# Substitutions in a minibinder against a BON domain-containing protein

The target is a BON domain-containing protein from Sphingomonadaceae, and this sequence may be just one domain of it: MTPFRSDESIKKDIEAEIKYDPSIQHHESIAVTVKEGIATLAGTTNTFMDSYYAEKAAKRVGGVKAVANDIQVKVTVERLDTEIASDAVKSITREVPIVADKIKAVVKNGSVTLEGTVEWHYQKEWAERAVRSIPGVKSVSNRGGSAFLDSLAAELS

Its binding site is mostly helical and mixes aromatic, aliphatic and charged side chains.

The starting design is a 67-residue helical minibinder: EDFFEAFARLREKLGKDLSRADYEEIERFFRRLGEEIENVEDEDDRELLLSMKEDLRRLRNLRRRRQ

Predicted structure:
Amino acid sequence: MTPFRSDESIKKDIEAEIKYDPSIQHHESIAVTVKEGIATLAGTTNTFMDSYYAEKAAKRVGGVKAVANDIQVKVTVERLDTEIASDAVKSITREVPIVADKIKAVVKNGSVTLEGTVEWHYQKEWAERAVRSIPGVKSVSNRGGSAFLDSLAAELS
Amino acid sequence: EDFFEAFARLREKLGKDLSRADYEEIERFFRRLGEEIENVEDEDDRELLLSMKEDLRRLRNLRRRRQ
């Protein structure tokens, strides 16, 4: 059970988690506000990875009920969507070969959407992880689920 | 053996009738997985293993409800 925490105490803990997270390279342009346990992250980062890890840092702070990630990712080097898509296919094939033929990467304006059906949710999460660090990526969306578990759950309903 | 390979083998068994030895193997895998989750240093690796654990937990619960 999490003890009661003021919004200001939560905000300070989030700021510290972001500032001292070794996975976040540049935290200075990230602003944090908290109201009624809802944390809002705003400002800019130069990579999607910094935005992603800032959101994760906020989620692990006690008293946080929800995180709204409004950080804008302003990449330092713009890349063509076709280049990002090529890197996404290569990375998924290398890291998660069992799902490489089952996952499609759709890239538009630096935003990567993963589509497809895999047997397990961890495979979808692994594919998402495989594309998070690709240069030029501004966001990653994962739009599918596990077909095996979903089908079994439907049969049992 | 690799956790992902062991998971794939257990998944194949979960599509069939399970023996007592199969249930024991699944429980040993859960214990190995729990230990690895506590020991890995990379938070992204830990989250992936946690997702795998949750997948197995959900499947085990669904099979228990059928039995």

All structures and binding changes here come from computer predictions, not measurements. Each variant is made from and compared with the parent, the best design up to that point. Substitutions are always in the binder.

## Leucine 48 to tyrosine

What does leucine 48 to tyrosine, in helix 3, do to the starting design?

The variant ranks about the same and is not kept. Neither design can be placed reliably on the target, so there are no contacts to compare.

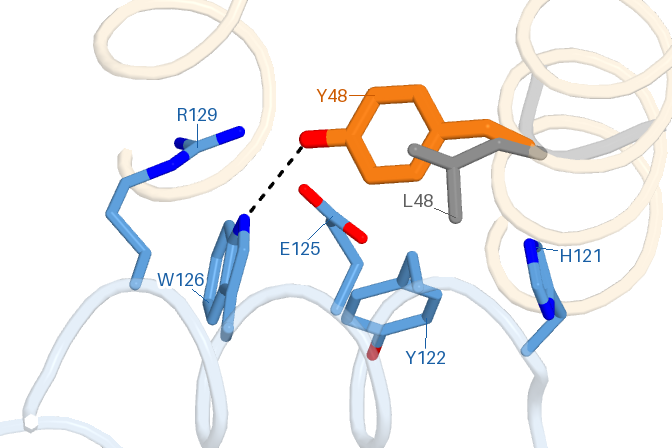
Leucine 48 (old side chain, gray) to tyrosine (new, orange) near target Tyr122, Trp126 and Arg129 (blue), with the old binder laid onto the new pose. Only one of the repeated predictions is pictured each time, with dashes for its possible hydrogen bonds; some don't hold up in repeat predictions, and the text doesn't count them.

## Leucine 59 to phenylalanine

How does leucine 59 to phenylalanine, further along helix 3, fare?

It brings a large predicted gain and becomes the parent. The binder now has a well-defined position, with Phe59 against target Trp120 and Leu152. In this background, the broad ring probably helps anchor it to that hydrophobic patch.

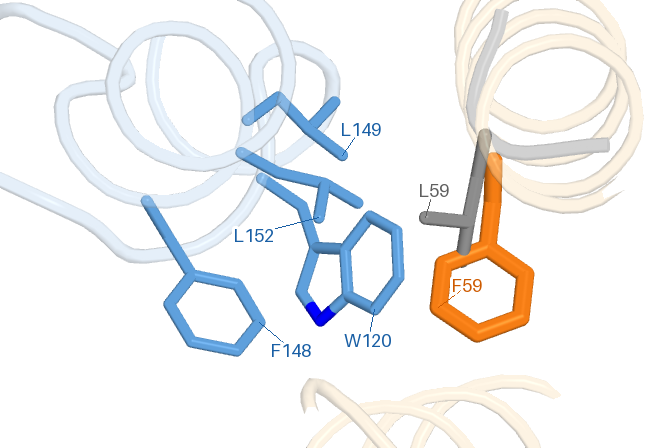
Leucine 59 to phenylalanine, with target Trp120, Phe148, Leu149 and Leu152.

## Phenylalanine 7 to lysine, aspartate 44 to asparagine, phenylalanine 59 to alanine

What follows when phenylalanine 7 to lysine, in helix 1, joins aspartate 44 to asparagine and phenylalanine 59 to alanine, in helix 3?

The modelled interaction gets far weaker, and the parent stays. In the parent, Phe7 lies against target Trp120 and Tyr122, and Phe59 against Trp120 and Leu152. Binder Asp44 hydrogen-bonds to target Tyr53 and Arg129 and forms a salt bridge with Lys56. Without the two rings and the negative charge, the binder has no dependable placement, though no single substitution can be blamed.

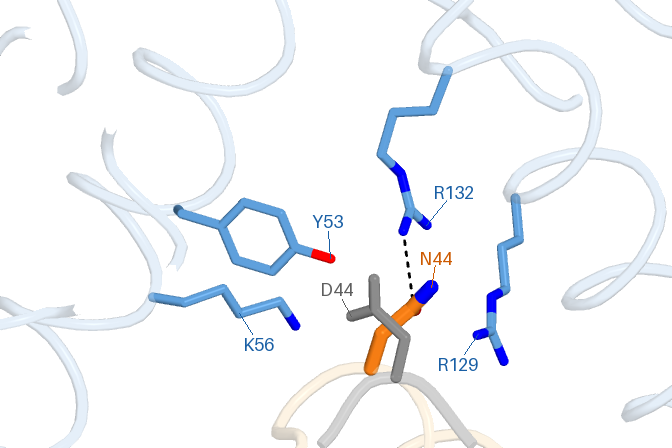
Aspartate 44 to asparagine, with target Tyr53, Lys56, Arg129 and Arg132.

## Serine 51 to lysine

What is the effect of serine 51 to lysine in helix 3?

This variant ranks far lower and is dropped. Ser51 sits against target Tyr122, whereas with lysine the binder's position becomes uncertain. A long, charged side chain may not fit there.

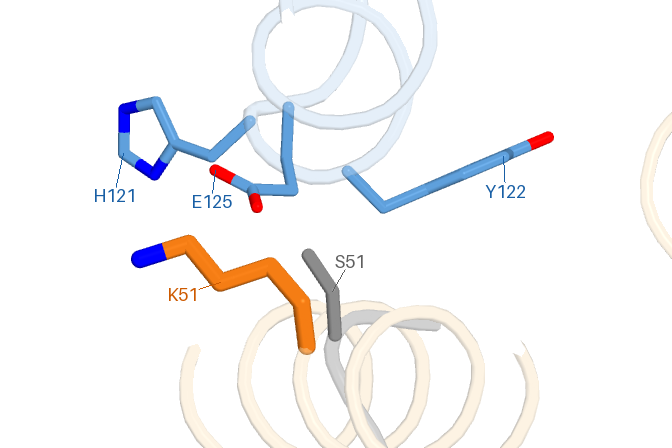
Serine 51 to lysine, with target His121, Tyr122 and Glu125.

## Phenylalanine 7 to tyrosine

How does the interface respond to phenylalanine 7 to tyrosine?

The substitution is predicted to weaken binding greatly, so Phe7 stays. Its ring contacts target Trp120 and Tyr122, and adding a hydroxyl leaves no convincing complex. That polar group plausibly lacks room or a hydrogen-bond partner.

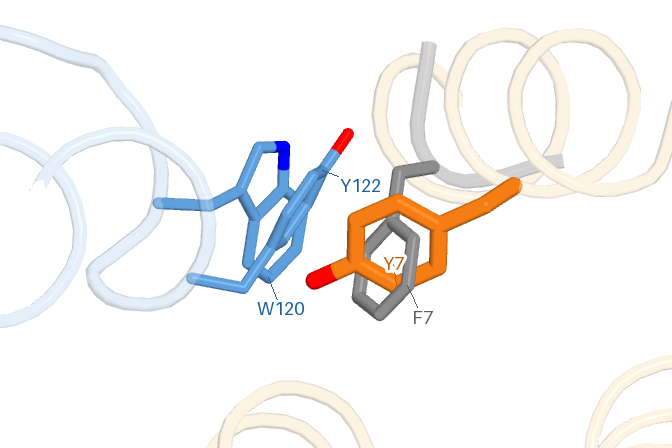
Phenylalanine 7 to tyrosine near target Trp120 and Tyr122, with the variant laid onto the parent's pose.

## Arginine 63 to leucine

What comes of arginine 63 to leucine, late in helix 3?

Predicted binding is essentially unchanged, and the parent stays. Arg63 only grazes target Leu152, and leucine finds no lasting partner, suggesting a peripheral position. Elsewhere, binder Phe59 picks up target Leu149 while binder Leu10 loses target Trp120.

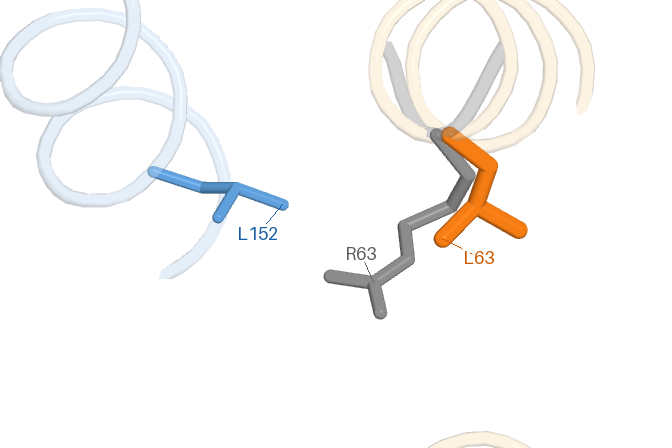
Arginine 63 to leucine, with target Leu152.

## Arginine 11 to proline

Where does arginine 11 to proline, in helix 1, rank?

It ranks higher and becomes the parent. Arginine's salt bridge with target Glu119 gives way to proline's packing against Trp120 and Phe148. Binder Ala8 gains a backbone hydrogen bond to target Trp120, and binder Ser51 a hydrogen bond to target Glu125, although binder Phe4, Leu10 and Leu14 lose packing contacts. Proline often disrupts helices, but here its compact ring seems to suit the aromatic surface.

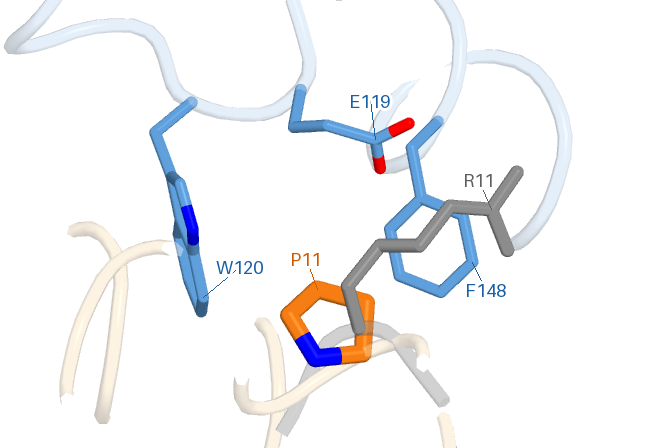
Arginine 11 to proline, with target Glu119, Trp120 and Phe148.

## Aspartate 55 to isoleucine

What happens with aspartate 55 to isoleucine in helix 3?

The predicted loss is large, and the variant is discarded. Asp55 touches target Trp120, His121 and Leu149 and hydrogen-bonds to the backbone of His121 and Tyr122. Isoleucine's side chain cannot form those bonds, which may be why the binder no longer docks reliably.

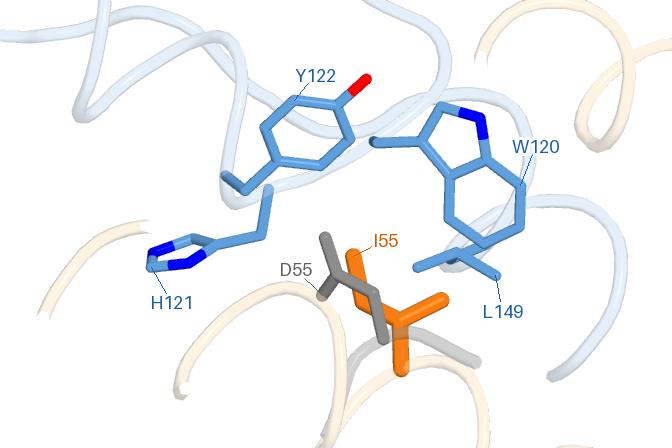
Aspartate 55 to isoleucine near target Trp120, His121 and Tyr122, with the variant laid onto the parent's pose.

## Proline 11 to threonine

How does proline 11 to threonine compare with the parent?

It is computed to be unfavorable, so proline stays. Threonine keeps target Trp120 but misses Phe148. Binder Ala8 also loses its backbone hydrogen bond, though binder Phe4 regains target Tyr122. Proline's advantage may lie in reaching both Trp120 and Phe148.

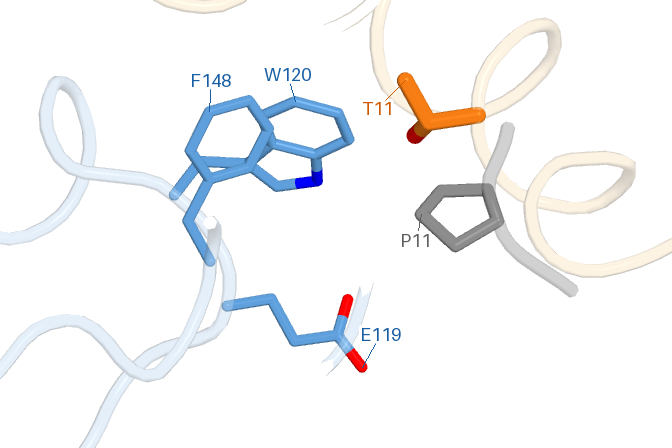
Proline 11 to threonine, with target Glu119, Trp120 and Phe148.

## Methionine 52 to leucine

What does methionine 52 to leucine do in helix 3?

The modelled interaction gets weaker, and methionine is retained. Both side chains rest on target Tyr122. Binder Pro11 and Leu14 gain contacts with target Glu119 and Phe148, respectively, but the Ala8 hydrogen bond disappears. Branched leucine perhaps shifts the fit that flexible methionine allows.

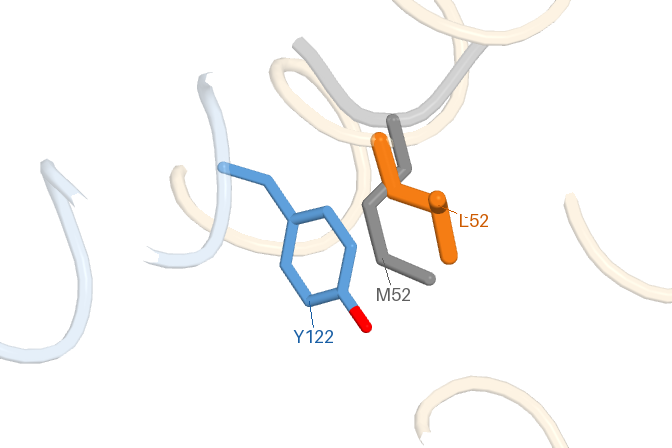
Methionine 52 to leucine, with target Tyr122.

## Aspartate 2 to serine

How does aspartate 2 to serine, in the N-terminal loop, affect the design?

It ranks about level with the parent and is not adopted. Neither residue makes a persistent contact with the target.

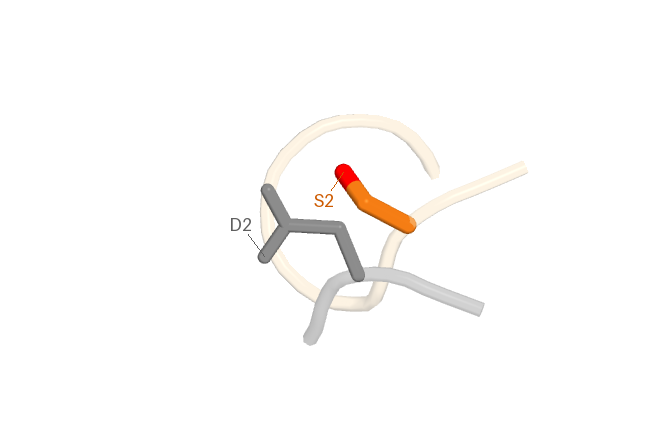
Aspartate 2 to serine, with no target residue close enough to draw.

## Leucine 10 to phenylalanine

What results from leucine 10 to phenylalanine in helix 1?

The result is a predicted loss, so leucine stays. Leu10 just brushes target Trp120, while phenylalanine holds no contact. Binder Pro11 gains target Glu119, but the Ala8 hydrogen bond is again lost, suggesting that the extra bulk disturbs how helix 1 sits.

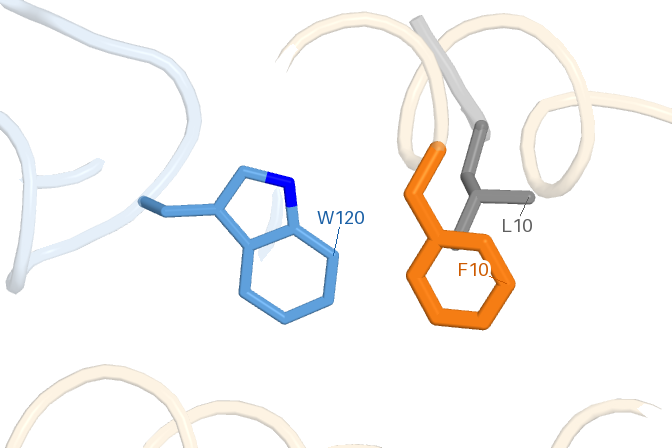
Leucine 10 to phenylalanine, with target Trp120.

## Leucine 48 to asparagine

How does the design fare with leucine 48 to asparagine?

The substitution is predicted to weaken binding and is dropped. Leucine spans target Tyr122 and Trp126, while asparagine reaches only Trp126. The polar amide probably covers these rings less well, despite new contacts from binder Glu5 to target Ile98 and binder Met52 to target Trp126.

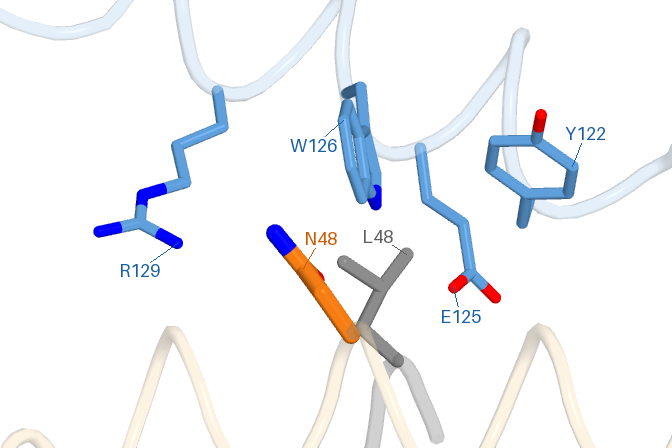
Leucine 48 to asparagine, with target Tyr122, Glu125, Trp126 and Arg129.

## Aspartate 55 to glutamate, phenylalanine 59 to leucine, arginine 66 to alanine

What do aspartate 55 to glutamate, phenylalanine 59 to leucine and arginine 66 to alanine do together in helix 3?

They are predicted to strengthen binding, and all are carried forward. Glu55 keeps aspartate's contacts, including the hydrogen bonds to the target backbone. Leu59 meets target Phe148 and Leu149, where the parent's Phe59 meets Trp120 and Phe148. Neither residue at 66 engages the target.

The backbone hydrogen bond to target Trp120 moves from binder Ala8 to Phe7. Binder Leu10 and Leu14 regain target Trp120 and Phe148, respectively, while binder Ser51 leaves target Tyr122. The longer acid may let the helices resettle, but no variant isolates its contribution.

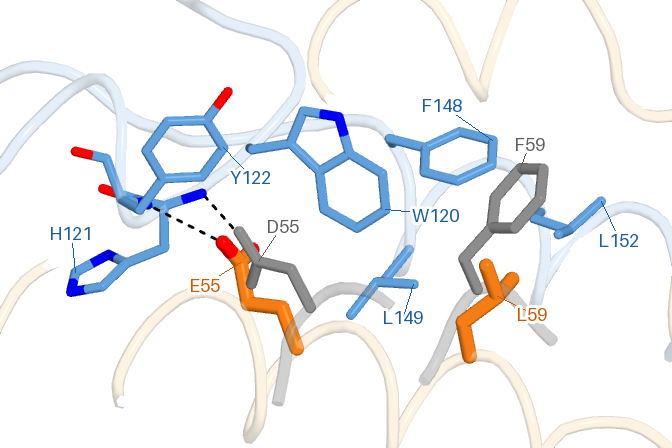
Aspartate 55 to glutamate and phenylalanine 59 to leucine, with target Trp120, His121, Tyr122, Phe148 and Leu149.

## Glutamate 27 to arginine

Where does glutamate 27 to arginine, in helix 2, leave the design?

It ranks lower, and the parent stays. Neither side chain has a stable target contact. Binder Arg9 loses target Ile98, but the contacts offer no direct explanation.

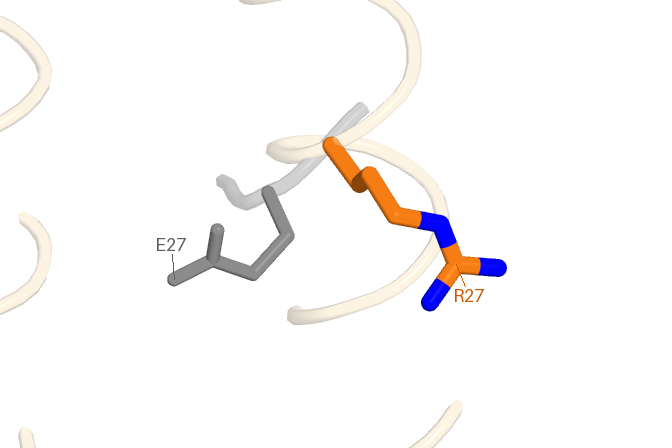
Glutamate 27 to arginine, with no target residue close enough to draw.

## Aspartate 2 to serine

What does aspartate 2 to serine do in the current parent?

Here it is computed to be unfavorable and is not kept. Position 2 still has no regular target partner, yet binder Arg9, Leu14 and Leu18 lose contacts while Arg63 gains target Leu152. Why this parent responds differently is unclear.

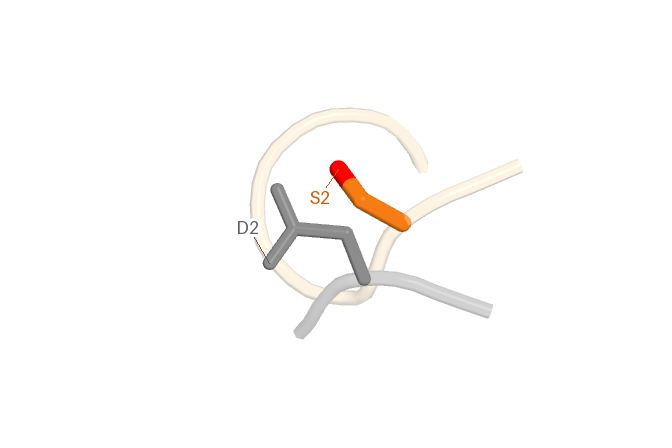
Aspartate 2 to serine, with no target residue near enough to appear.

## The resulting design and the target's preferences

The best design ranks far higher than the start. It carries arginine 11 to proline, aspartate 55 to glutamate and arginine 66 to alanine, with position 59 back at leucine.

Its sequence is: EDFFEAFARLPEKLGKDLSRADYEEIERFFRRLGEEIENVEDEDDRELLLSMKEELRRLRNLRRRAQ

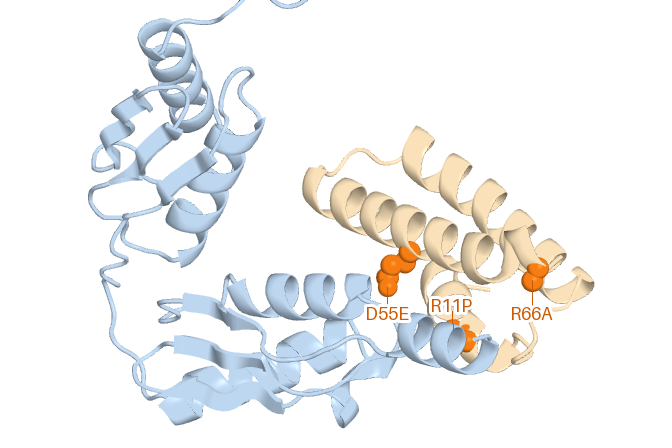
The final complex, with the target pale blue, the binder pale orange and side chains that differ from the start as orange spheres.

The predictions favor nonpolar cover for the target's aromatic rings: binder Phe7 on target Trp120 and Tyr122, Pro11 on Trp120 and Phe148, Leu48 on Trp126, and Met52 on Tyr122. Position 59 appears to need a sizeable hydrophobic residue, phenylalanine or leucine depending on the background. Binder Leu18 and Leu62, neither varied, extend the cover to target Leu152 and Leu156.

They also favor an acid at binder position 55 that bonds to the backbone of target His121 and Tyr122, and a small serine at 51 beside target Glu125. Binder Asp44, Asp45 and Glu47 complement target Lys56 and Arg129, though none is tested alone.

The predictions argue most strongly against tyrosine at 7, lysine at 51 and isoleucine at 55. They also disfavor phenylalanine at 10, threonine in place of Pro11, asparagine at 48 and leucine at 52, and suggest that even substitutions outside the interface can carry a cost.